# Side-chain swaps in a nanobody against PilP

The starting design was a 124-residue nanobody (VHH) modelled against the type IV pilus assembly protein PilP from Rhodobacterales. It sat across several target strands and their connecting loops, with all three of its binding loops (CDRs) in contact.

Target sequence: MAESQTPKNVADTATIRAEIDLRRLSLLGVMGTEENPSALLRLPSGETAKVEPGTQVGRQVVAAIDDRGLALADHTGRTTWIQMPETRRGS

Starting nanobody: QVQLVESGGGLVQAGGSLRLSCAASGRLFSSYAMGWFRQAPGKEREFVAAIFWSTGLTYYADSVKGRFTISRDNAKNTVYLQMNSLKPEDTAVYYCAADDGQADIRSPEDYGYWGQGTQVTVSS

A model of the two together, with the target as the first chain:
Amino acid sequence: MAESQTPKNVADTATIRAEIDLRRLSLLGVMGTEENPSALLRLPSGETAKVEPGTQVGRQVVAAIDDRGLALADHTGRTTWIQMPETRRGS
Amino acid sequence: QVQLVESGGGLVQAGGSLRLSCAASGRLFSSYAMGWFRQAPGKEREFVAAIFWSTGLTYYADSVKGRFTISRDNAKNTVYLQMNSLKPEDTAVYYCAADDGQADIRSPEDYGYWGQGTQVTVSS
């Protein structure tokens, strides 16, 4: 059989405009500097996206990124924090 | 400890304008947003406006949209509230607040740092 060509789907800091089910978002990591933070999200599509403050994610905007998580704000300012995955106990 | 100092309140006729300032003295290490809240006698403290430090994104209560503008000066650690077309119902003590991390910016319960308040009185 043909060998698998597995494209790596990495969205750079581009805007993600599709409707997004926020319950299916995952925060994979936080990176960058205190002044220029960024984060890596796994989208419901399975794609990985690099985001920064101001990036649009569905109907939300990335409003803040800190060591522990990422804030998404809707058009009214209601803020939801997505946390880094919990470290497995007894790993 | 961080201290927030409001200024710019006072007495003004309806239709007039005031500009409030809020200066942070000290380092807001965990804060990502600042907000303005107000409290009239006998009422609960209510959200007025907020701004995110890094992006400049702003949000307003419906009652003040189009009349009030929040802005920031990151170099001075200061936020401003420009209040235009003031109405008697805007009469309140106005409080500046900063979050201490991971707050819902519309919820006063989620803010850890508060100023002393500045009185705004709008006469008819």

Numbering runs sequentially along each chain, without an antibody scheme. In CDR1, Tyr32 lay against target Ala64 and Trp81. In CDR2, Phe52 covered target Ala63 and Ala73, Thr55 met target Pro53, Leu57 met target Val61, and Tyr59 rested on the target's His75–Gly77 turn. In CDR3, Gln102 reached target Arg68, Trp81 and Gln83, while Ile105 and Arg106 touched that same turn.

All structures and binding outcomes here were computational estimates, and none was measured. Each mutant was built on and compared with the parent, the best design up to that point, and its swaps were kept only if it outperformed that parent.

## CDR3 and the target's Gly77–Trp81 strand

The first mutant was Gly101Arg + Ile105Leu. Gly101 had no stable partner, and Ile105 leaned on target Gly77. The pair was predicted to be beneficial and became the parent. Arg101 formed a salt bridge with target Asp66 and lay against target Trp81, despite the like charge of target Arg68 nearby. Binder Ala103 and Leu105 made backbone-to-backbone hydrogen bonds with target Thr79 and Gly77, while binder Ser31 gained contacts and Tyr32 lost them. Both charge pairing and strand-like backbone pairing may have helped.

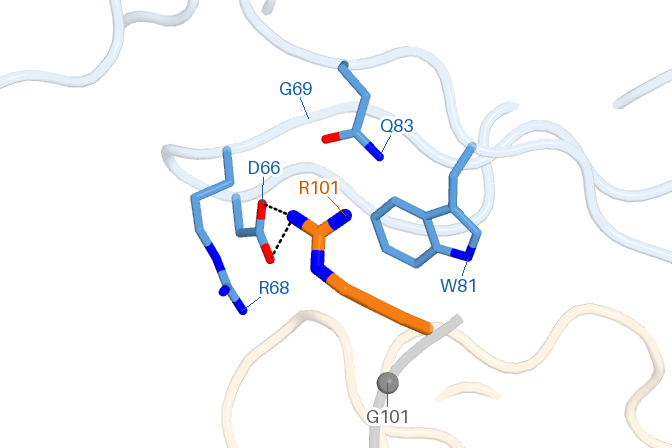
Gly101Arg near target Asp66, Arg68 and Trp81, with the old binder laid onto the new pose, the old side chain gray, the new one orange and target residues blue. The close-ups each come from a single predicted structure, whose polar contacts are dashed; only those that persist from model to model count as bonds in the text.

## CDR1 and the surface around target Asp66

Arg27Gly + Ser31Asn + Ala103Thr changed residues that, respectively, formed a salt bridge with target Glu34, touched target Asp66 and Trp81, and paired with the backbone of target Thr79. This mutant underperformed in silico. Asn31 and Thr103 preserved their predecessors' contacts, but Gly27 had none, making the lost salt bridge a plausible cause.

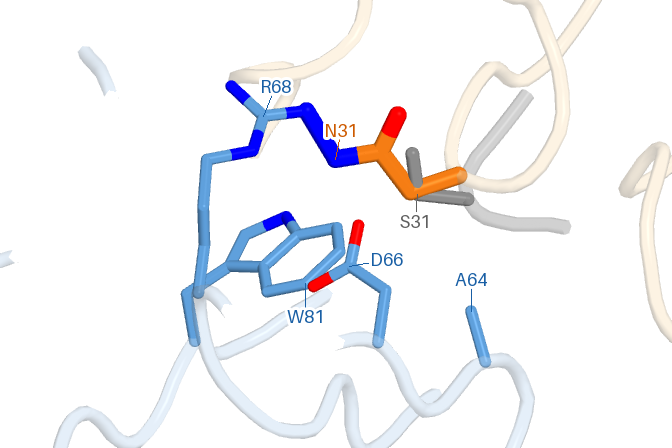
Ser31Asn beside target Asp66 and Trp81.

In Ser30Asp + Tyr59Phe + Ala103Tyr, the old residues all hydrogen-bonded to target backbone, at Ile65, Asp74 and Thr79. The combination was predicted to be strongly deleterious. Tyr103 kept its bond, but Asp30 lost contact and binder Ser31 let go of target Asp66. Phe59 still covered the turn, though it lacked the hydroxyl that had reached target Asp74. The missing hydrogen bonds probably added up.

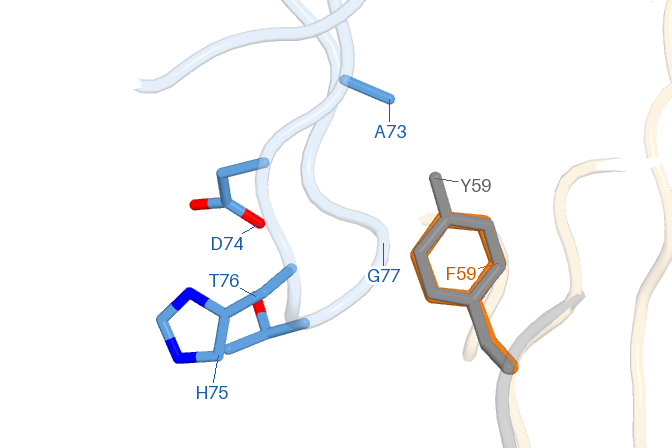
Tyr59Phe with target Ala73 through Gly77.

Next came Arg27His + Phe29Tyr + Arg106Gln. Arg27 paired with target Glu34, Phe29 had no regular contact, and Arg106 lay against target Thr76 and bonded to its backbone. The prediction was deleterious. Gln106 kept the bond without the packing, and the backbone of Tyr29 reached target Arg68. Binder Tyr32 displaced Ser31 as a partner for target Asp66, but these gains may not have repaid the loss of the Arg27 salt bridge.

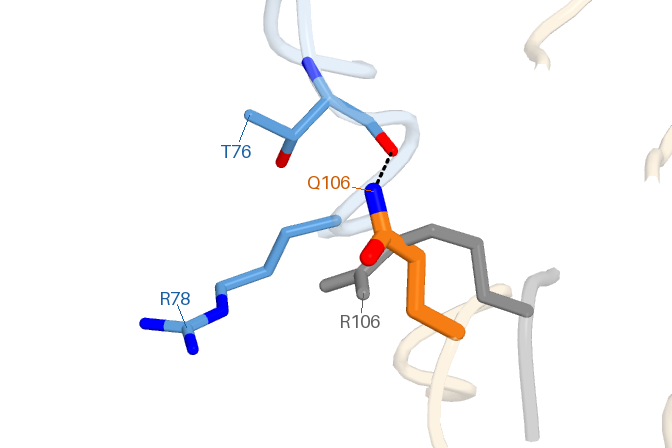
Arg106Gln near target Thr76 and Arg78.

Ser30Ile + Ser31Lys + Arg106Thr replaced the hydrogen-bond partners of target Ile65, Asp66 and Thr76. It underperformed by a wide margin in silico, and the nanobody could not be placed reliably. Larger side chains may have fitted poorly where the serines sat, although there were no contacts to check.

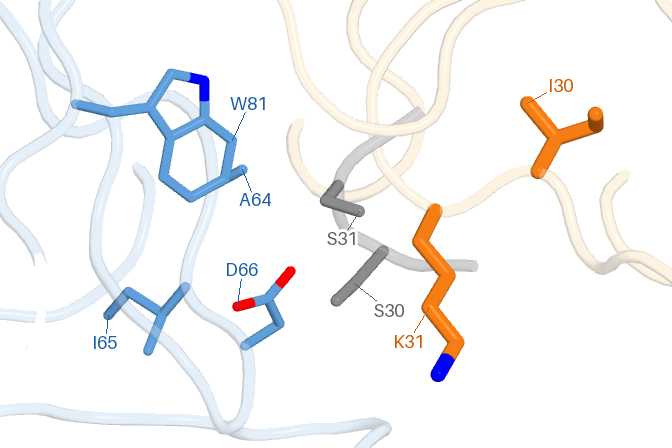
Ser31Lys and Ser30Ile with target Ile65, Asp66 and Trp81.

## CDR2 at target Ala63, and the CDR3 charges

Leu28Thr + Phe52Leu altered one residue with no lasting target contact and another whose ring covered target Ala63 and Ala73. These swaps were predicted to be highly deleterious. No trustworthy pose emerged, so the contacts could not explain the result or say which swap mattered.

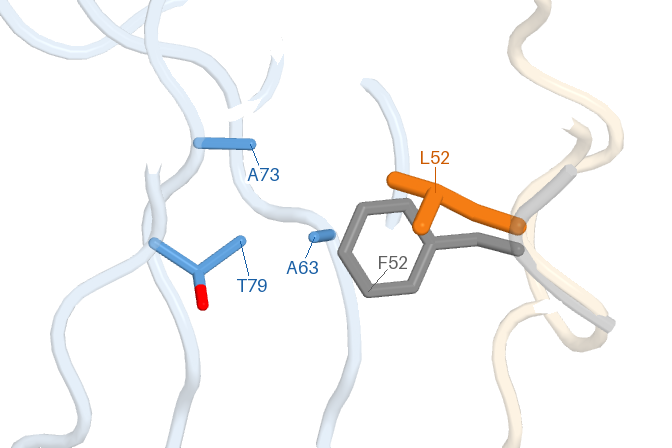
Phe52Leu beside target Ala63, Ala73 and Thr79.

Before Ser54Phe + Asp100Gly, Ser54 hydrogen-bonded to the backbone of target Ala63 and Asp100 formed a salt bridge with target Arg68. The mutant greatly underperformed in silico and had no well-defined placement. Neither new residue could make its predecessor's side-chain interaction, and glycine may also have loosened CDR3.

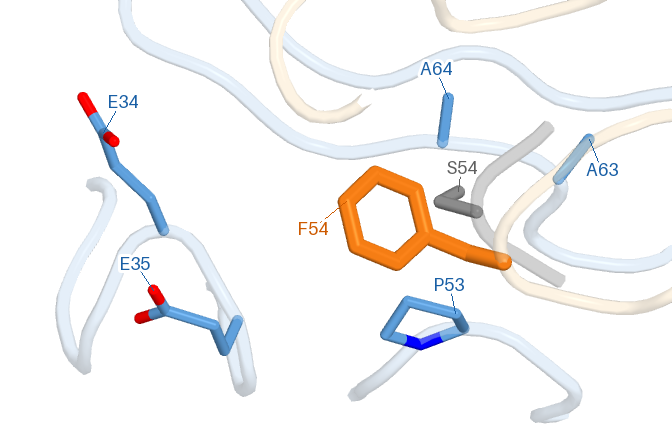
Ser54Phe near target Pro53, Ala63 and Ala64.

Arg101Gln + Asp104Trp + Arg106Asn exchanged three charged residues: Arg101 paired with target Asp66, Asp104 paired with target Arg78, and Arg106 held target Thr76. A strongly deleterious effect was predicted, with no dependable pose. Removing so much of the loop's charge at once may have left it poorly anchored.

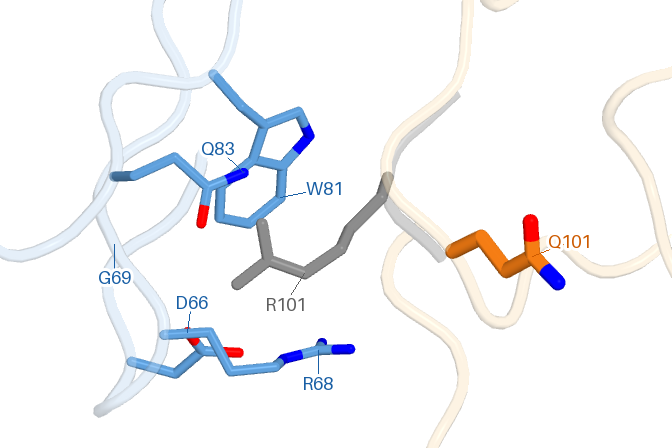
Arg101Gln with target Asp66, Arg68 and Trp81.

In Phe52His + Thr55Ile + Ala103His, the outgoing Phe52 covered target Ala63 and Ala73, Thr55 touched target Pro53 and bonded to target Ala63, and Ala103 paired with target Thr79. This mutant outperformed in silico and became the parent. His52 retained target Ala63, and Ile55 lay against target Pro53 and Ala63 without the hydrogen bond. The backbones of binder Gln102 and His103 gained bonds to target Thr79, and that of Asp100 to target Arg68, though some packing on target Trp81 was lost. A nonpolar match at position 55 and a better-seated CDR3 were both plausible contributors.

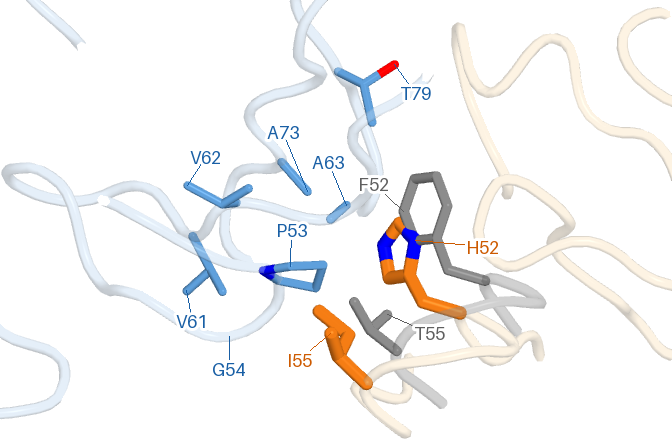
Thr55Ile and Phe52His near target Pro53, Ala63 and Ala73.

## The target's His75–Gly77 turn and its surroundings

Ile55His + Tyr59Leu + Asp104Ser involved the residues facing target Pro53 and Ala63, the turn, and target Arg78, respectively. It was predicted to be severely deleterious, and its position on PilP was uncertain. Leucine may have covered the turn less well than a flat aromatic ring, but the other swaps could also have been responsible.

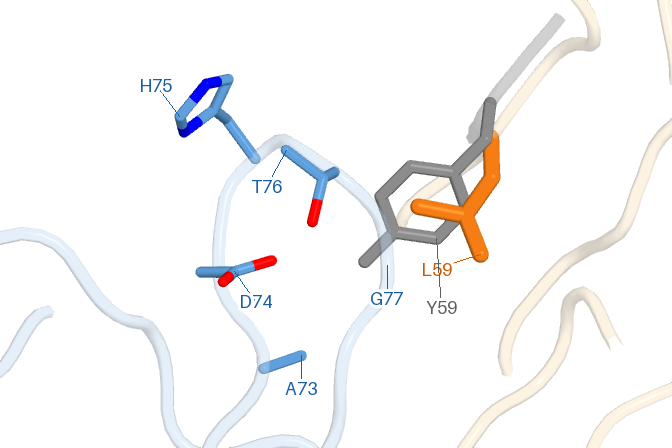
Tyr59Leu beside target His75, Thr76 and Gly77.

Tyr59Leu + Asp100Ser + Leu105Asp combined the same swap at the turn with changes to residues whose backbones bonded to target Arg68 and Gly77. It too underperformed heavily in silico, yielding no credible pose. Tyr59Leu was the shared suspect, although a charge at position 105, close to target backbone, could have carried its own cost.

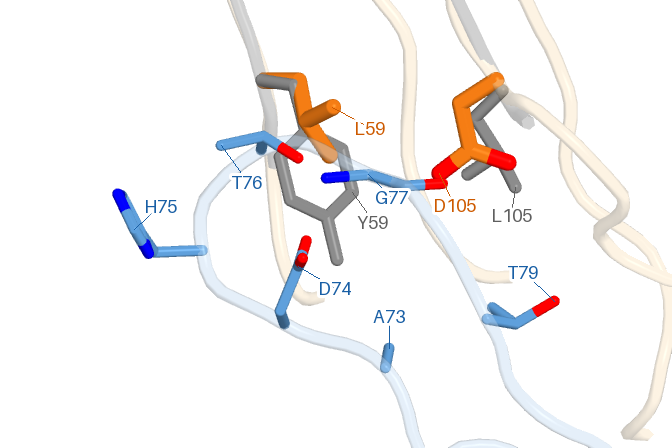
Tyr59Leu and Leu105Asp near target His75 through Gly77 and Thr79, with the mutant laid onto the earlier design's pose.

For Ser31Tyr + Gln102Ala, the old contacts were a hydrogen bond from Ser31 to target Asp66 and bonds from the Gln102 backbone to target Thr79 and Trp81. The pair was predicted to be deleterious. Tyr31 touched target Asp66 without bonding, and Ala102 only grazed the strand. Those losses apparently outweighed new packing by binder His52 and Arg101.

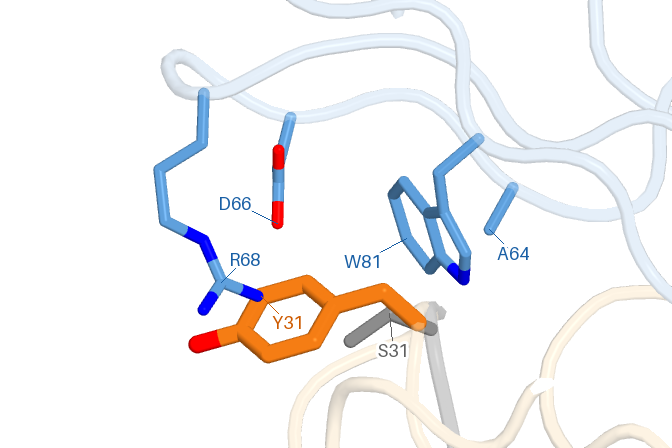
Ser31Tyr with target Asp66 and Trp81.

Asp104Glu + Arg106Ser changed the salt-bridge partner of target Arg78 and the residue bonded to the backbone of target Thr76. In silico, it underperformed the parent. Glu104 maintained the bridge, whereas Ser106 lost touch with the target, suggesting that serine was too short to reach the turn.

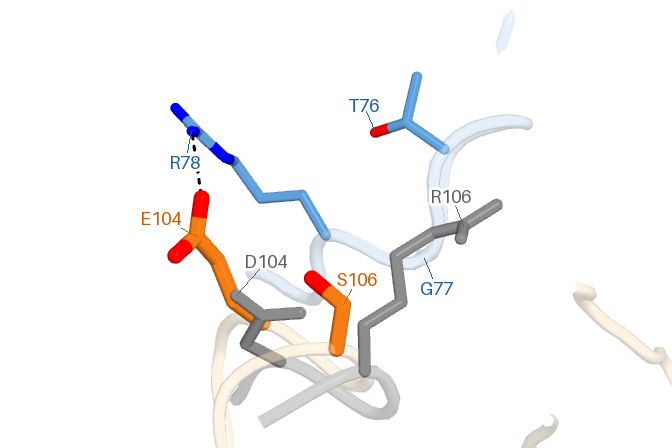
Asp104Glu and Arg106Ser beside target Thr76, Gly77 and Arg78.

## The target's Ala63–Trp81 patch and its edges

In Asp100Leu + Gln102Leu + Leu105His, all three old residues bonded through their backbones: Asp100 to target Arg68, Gln102 to target Thr79 and Trp81, and Leu105 to target Gly77. The set was predicted to be strongly deleterious. Leu102 nestled against target Ala63 and Trp81, but Leu100 made no stable contact and binder Ser31 released target Asp66. His105 still bonded to target Gly77, though no longer backbone to backbone. Disturbed backbone pairing may have cost more than the added packing returned.

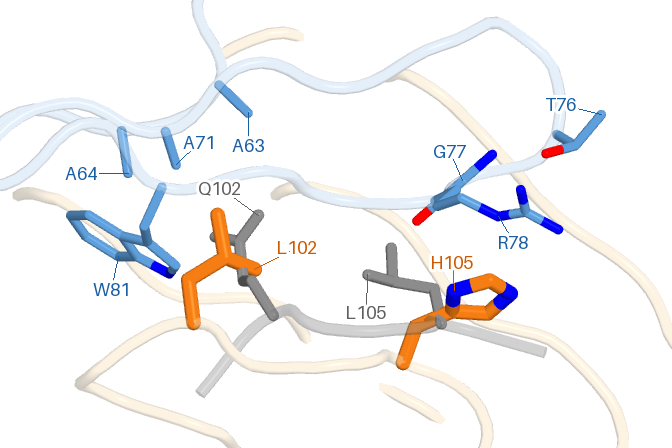
Gln102Leu and Leu105His near target Ala63, Gly77 and Trp81.

Ile55Leu + His103Glu + Arg106Tyr followed. Ile55 touched target Pro53 and Ala63, His103 paired with target Thr79, and Arg106 bonded to target Thr76. The mutant underperformed sharply in silico and found no convincing placement. Losing the Arg106 bond was one possible reason, but the three swaps could not be separated.

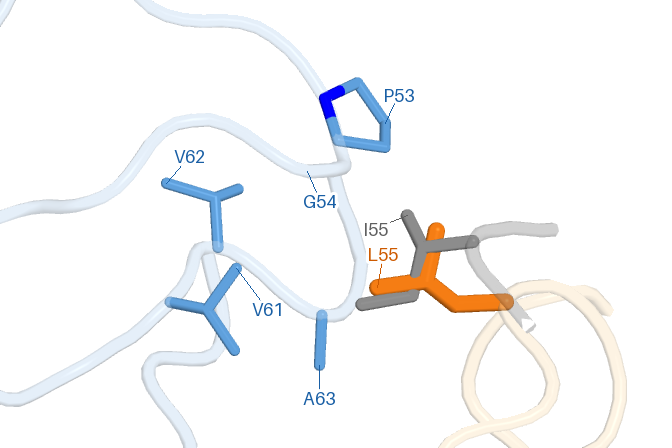
Ile55Leu with target Pro53, Gly54 and Ala63.

His52Leu + Gln102Leu + Asp104Asn replaced residues that touched target Ala63, bonded to target Thr79 and Trp81, and formed the salt bridge with target Arg78. It was predicted to be beneficial and became the parent. Leu52 stayed on target Ala63, while Asn104 gave up the bridge and hardly met the target. Leu102 kept the backbone bonds and added packing against target Thr79 and Trp81. The likely gain was nonpolar contact with the backbone pairing intact. Leu52 and Leu102 had each appeared in a losing mutant, which showed how much the accompanying residues mattered.

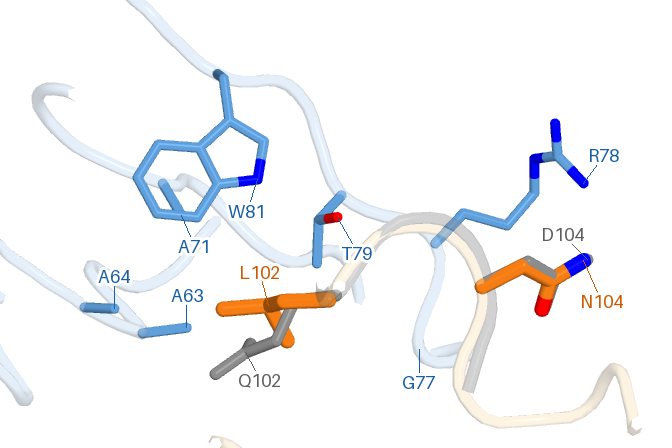
Gln102Leu and Asp104Asn beside target Arg78, Thr79 and Trp81.

Leu28Thr + Leu102Gln changed the non-contacting Leu28 and restored glutamine where Leu102 lay against target Thr79 and Trp81. The predicted effect was highly deleterious. Gln102 held target Thr79 but lost Trp81, and binder Leu52 left target Ala63, although Asp100 regained its salt bridge to target Arg68. This fitted a preference for leucine beside the tryptophan ring. However, Leu28Thr had now featured in two large losses and may have affected the shape of CDR1.

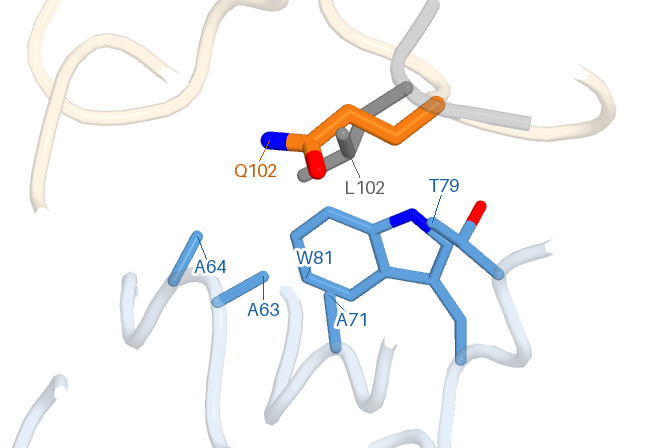
Leu102Gln near target Ala63, Thr79 and Trp81.

With Ser54Gly + Leu102Glu + His103Tyr, the residues replaced were bonded to target Ala63, seated on target Thr79 and Trp81, and paired with target Thr79. The mutant underperformed greatly in silico, and its pose shifted. Tyr103 kept the backbone pairing, but Gly54 lost contact and Glu102 left target Trp81. A carboxylate probably suited this nonpolar patch poorly, and the missing serine hydroxyl may have loosened CDR2.

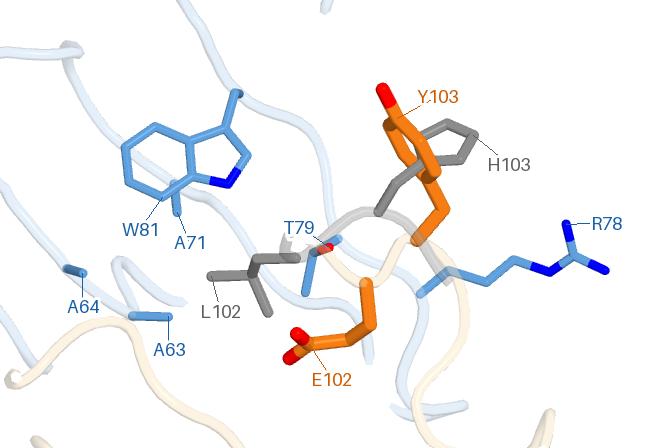
Leu102Glu and His103Tyr with target Arg78, Thr79 and Trp81.

Before Tyr32Glu + Leu52Val + Tyr59Ser, Tyr32 lay on target Ala64 and Trp81 and bonded to target Asp66 and Arg68. Leu52 touched target Ala63, and Tyr59 covered the turn and bonded to target Asp74. The swaps were predicted to be severely deleterious, leaving no reliable pose. All three side chains shrank, which probably removed packing, and Glu32 may have been repelled by target Asp66.

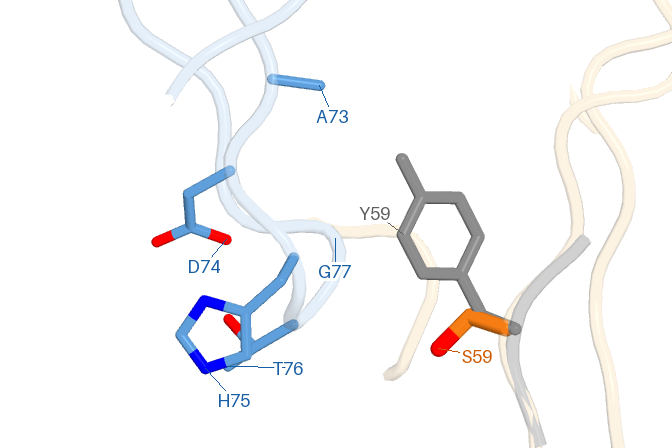
Tyr59Ser near target Ala73 through Gly77, with the mutant laid onto the earlier design's pose.

## The whole interface

The best design overall carried Phe52Leu + Thr55Ile + Gly101Arg + Gln102Leu + Ala103His + Asp104Asn + Ile105Leu. It far outperformed the start in silico, and its interface was predicted with moderate confidence.

Final nanobody: QVQLVESGGGLVQAGGSLRLSCAASGRLFSSYAMGWFRQAPGKEREFVAAILWSIGLTYYADSVKGRFTISRDNAKNTVYLQMNSLKPEDTAVYYCAADDRLHNLRSPEDYGYWGQGTQVTVSS

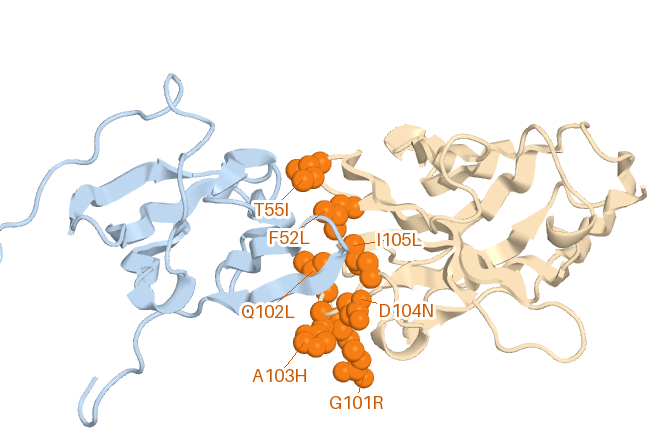
The final complex, with the target pale blue, the binder pale orange and side chains that differ from the start as orange spheres.

The predictions favored a CDR3 whose backbone paired with the target strand, with binder positions 103 and 105 bonded to target Thr79 and Gly77. The pairing at 103 survived several side chains, with histidine in the best design. Leucine was favored at 105 and also at 102, where it covered target Thr79 and Trp81. Binder Arg101 arrived with a salt bridge but ended up bonding to target Arg68 through its backbone, and the salt bridge from position 104 was dispensable.

Around that core, the predictions favored nonpolar side chains at binder positions 52 and 55, against target Ala63 and Pro53, and a small hydrogen-bonding serine at 54. Tyrosine supplied both a ring and a hydroxyl at 32, beside target Trp81, and at 59, over the turn, where the long Arg106 also reached target backbone.

Every mutant carried several swaps, so these single-position preferences remained inferences. Still, all mutants that replaced binder Ser30, Ser31, Ser54, Tyr59, Asp100 or Arg106 underperformed in silico. The predictions favored keeping those residues, avoiding acidic side chains at binder positions 32, 102, 103 and 105, and adding nonpolar contact only where the backbone pairing survived.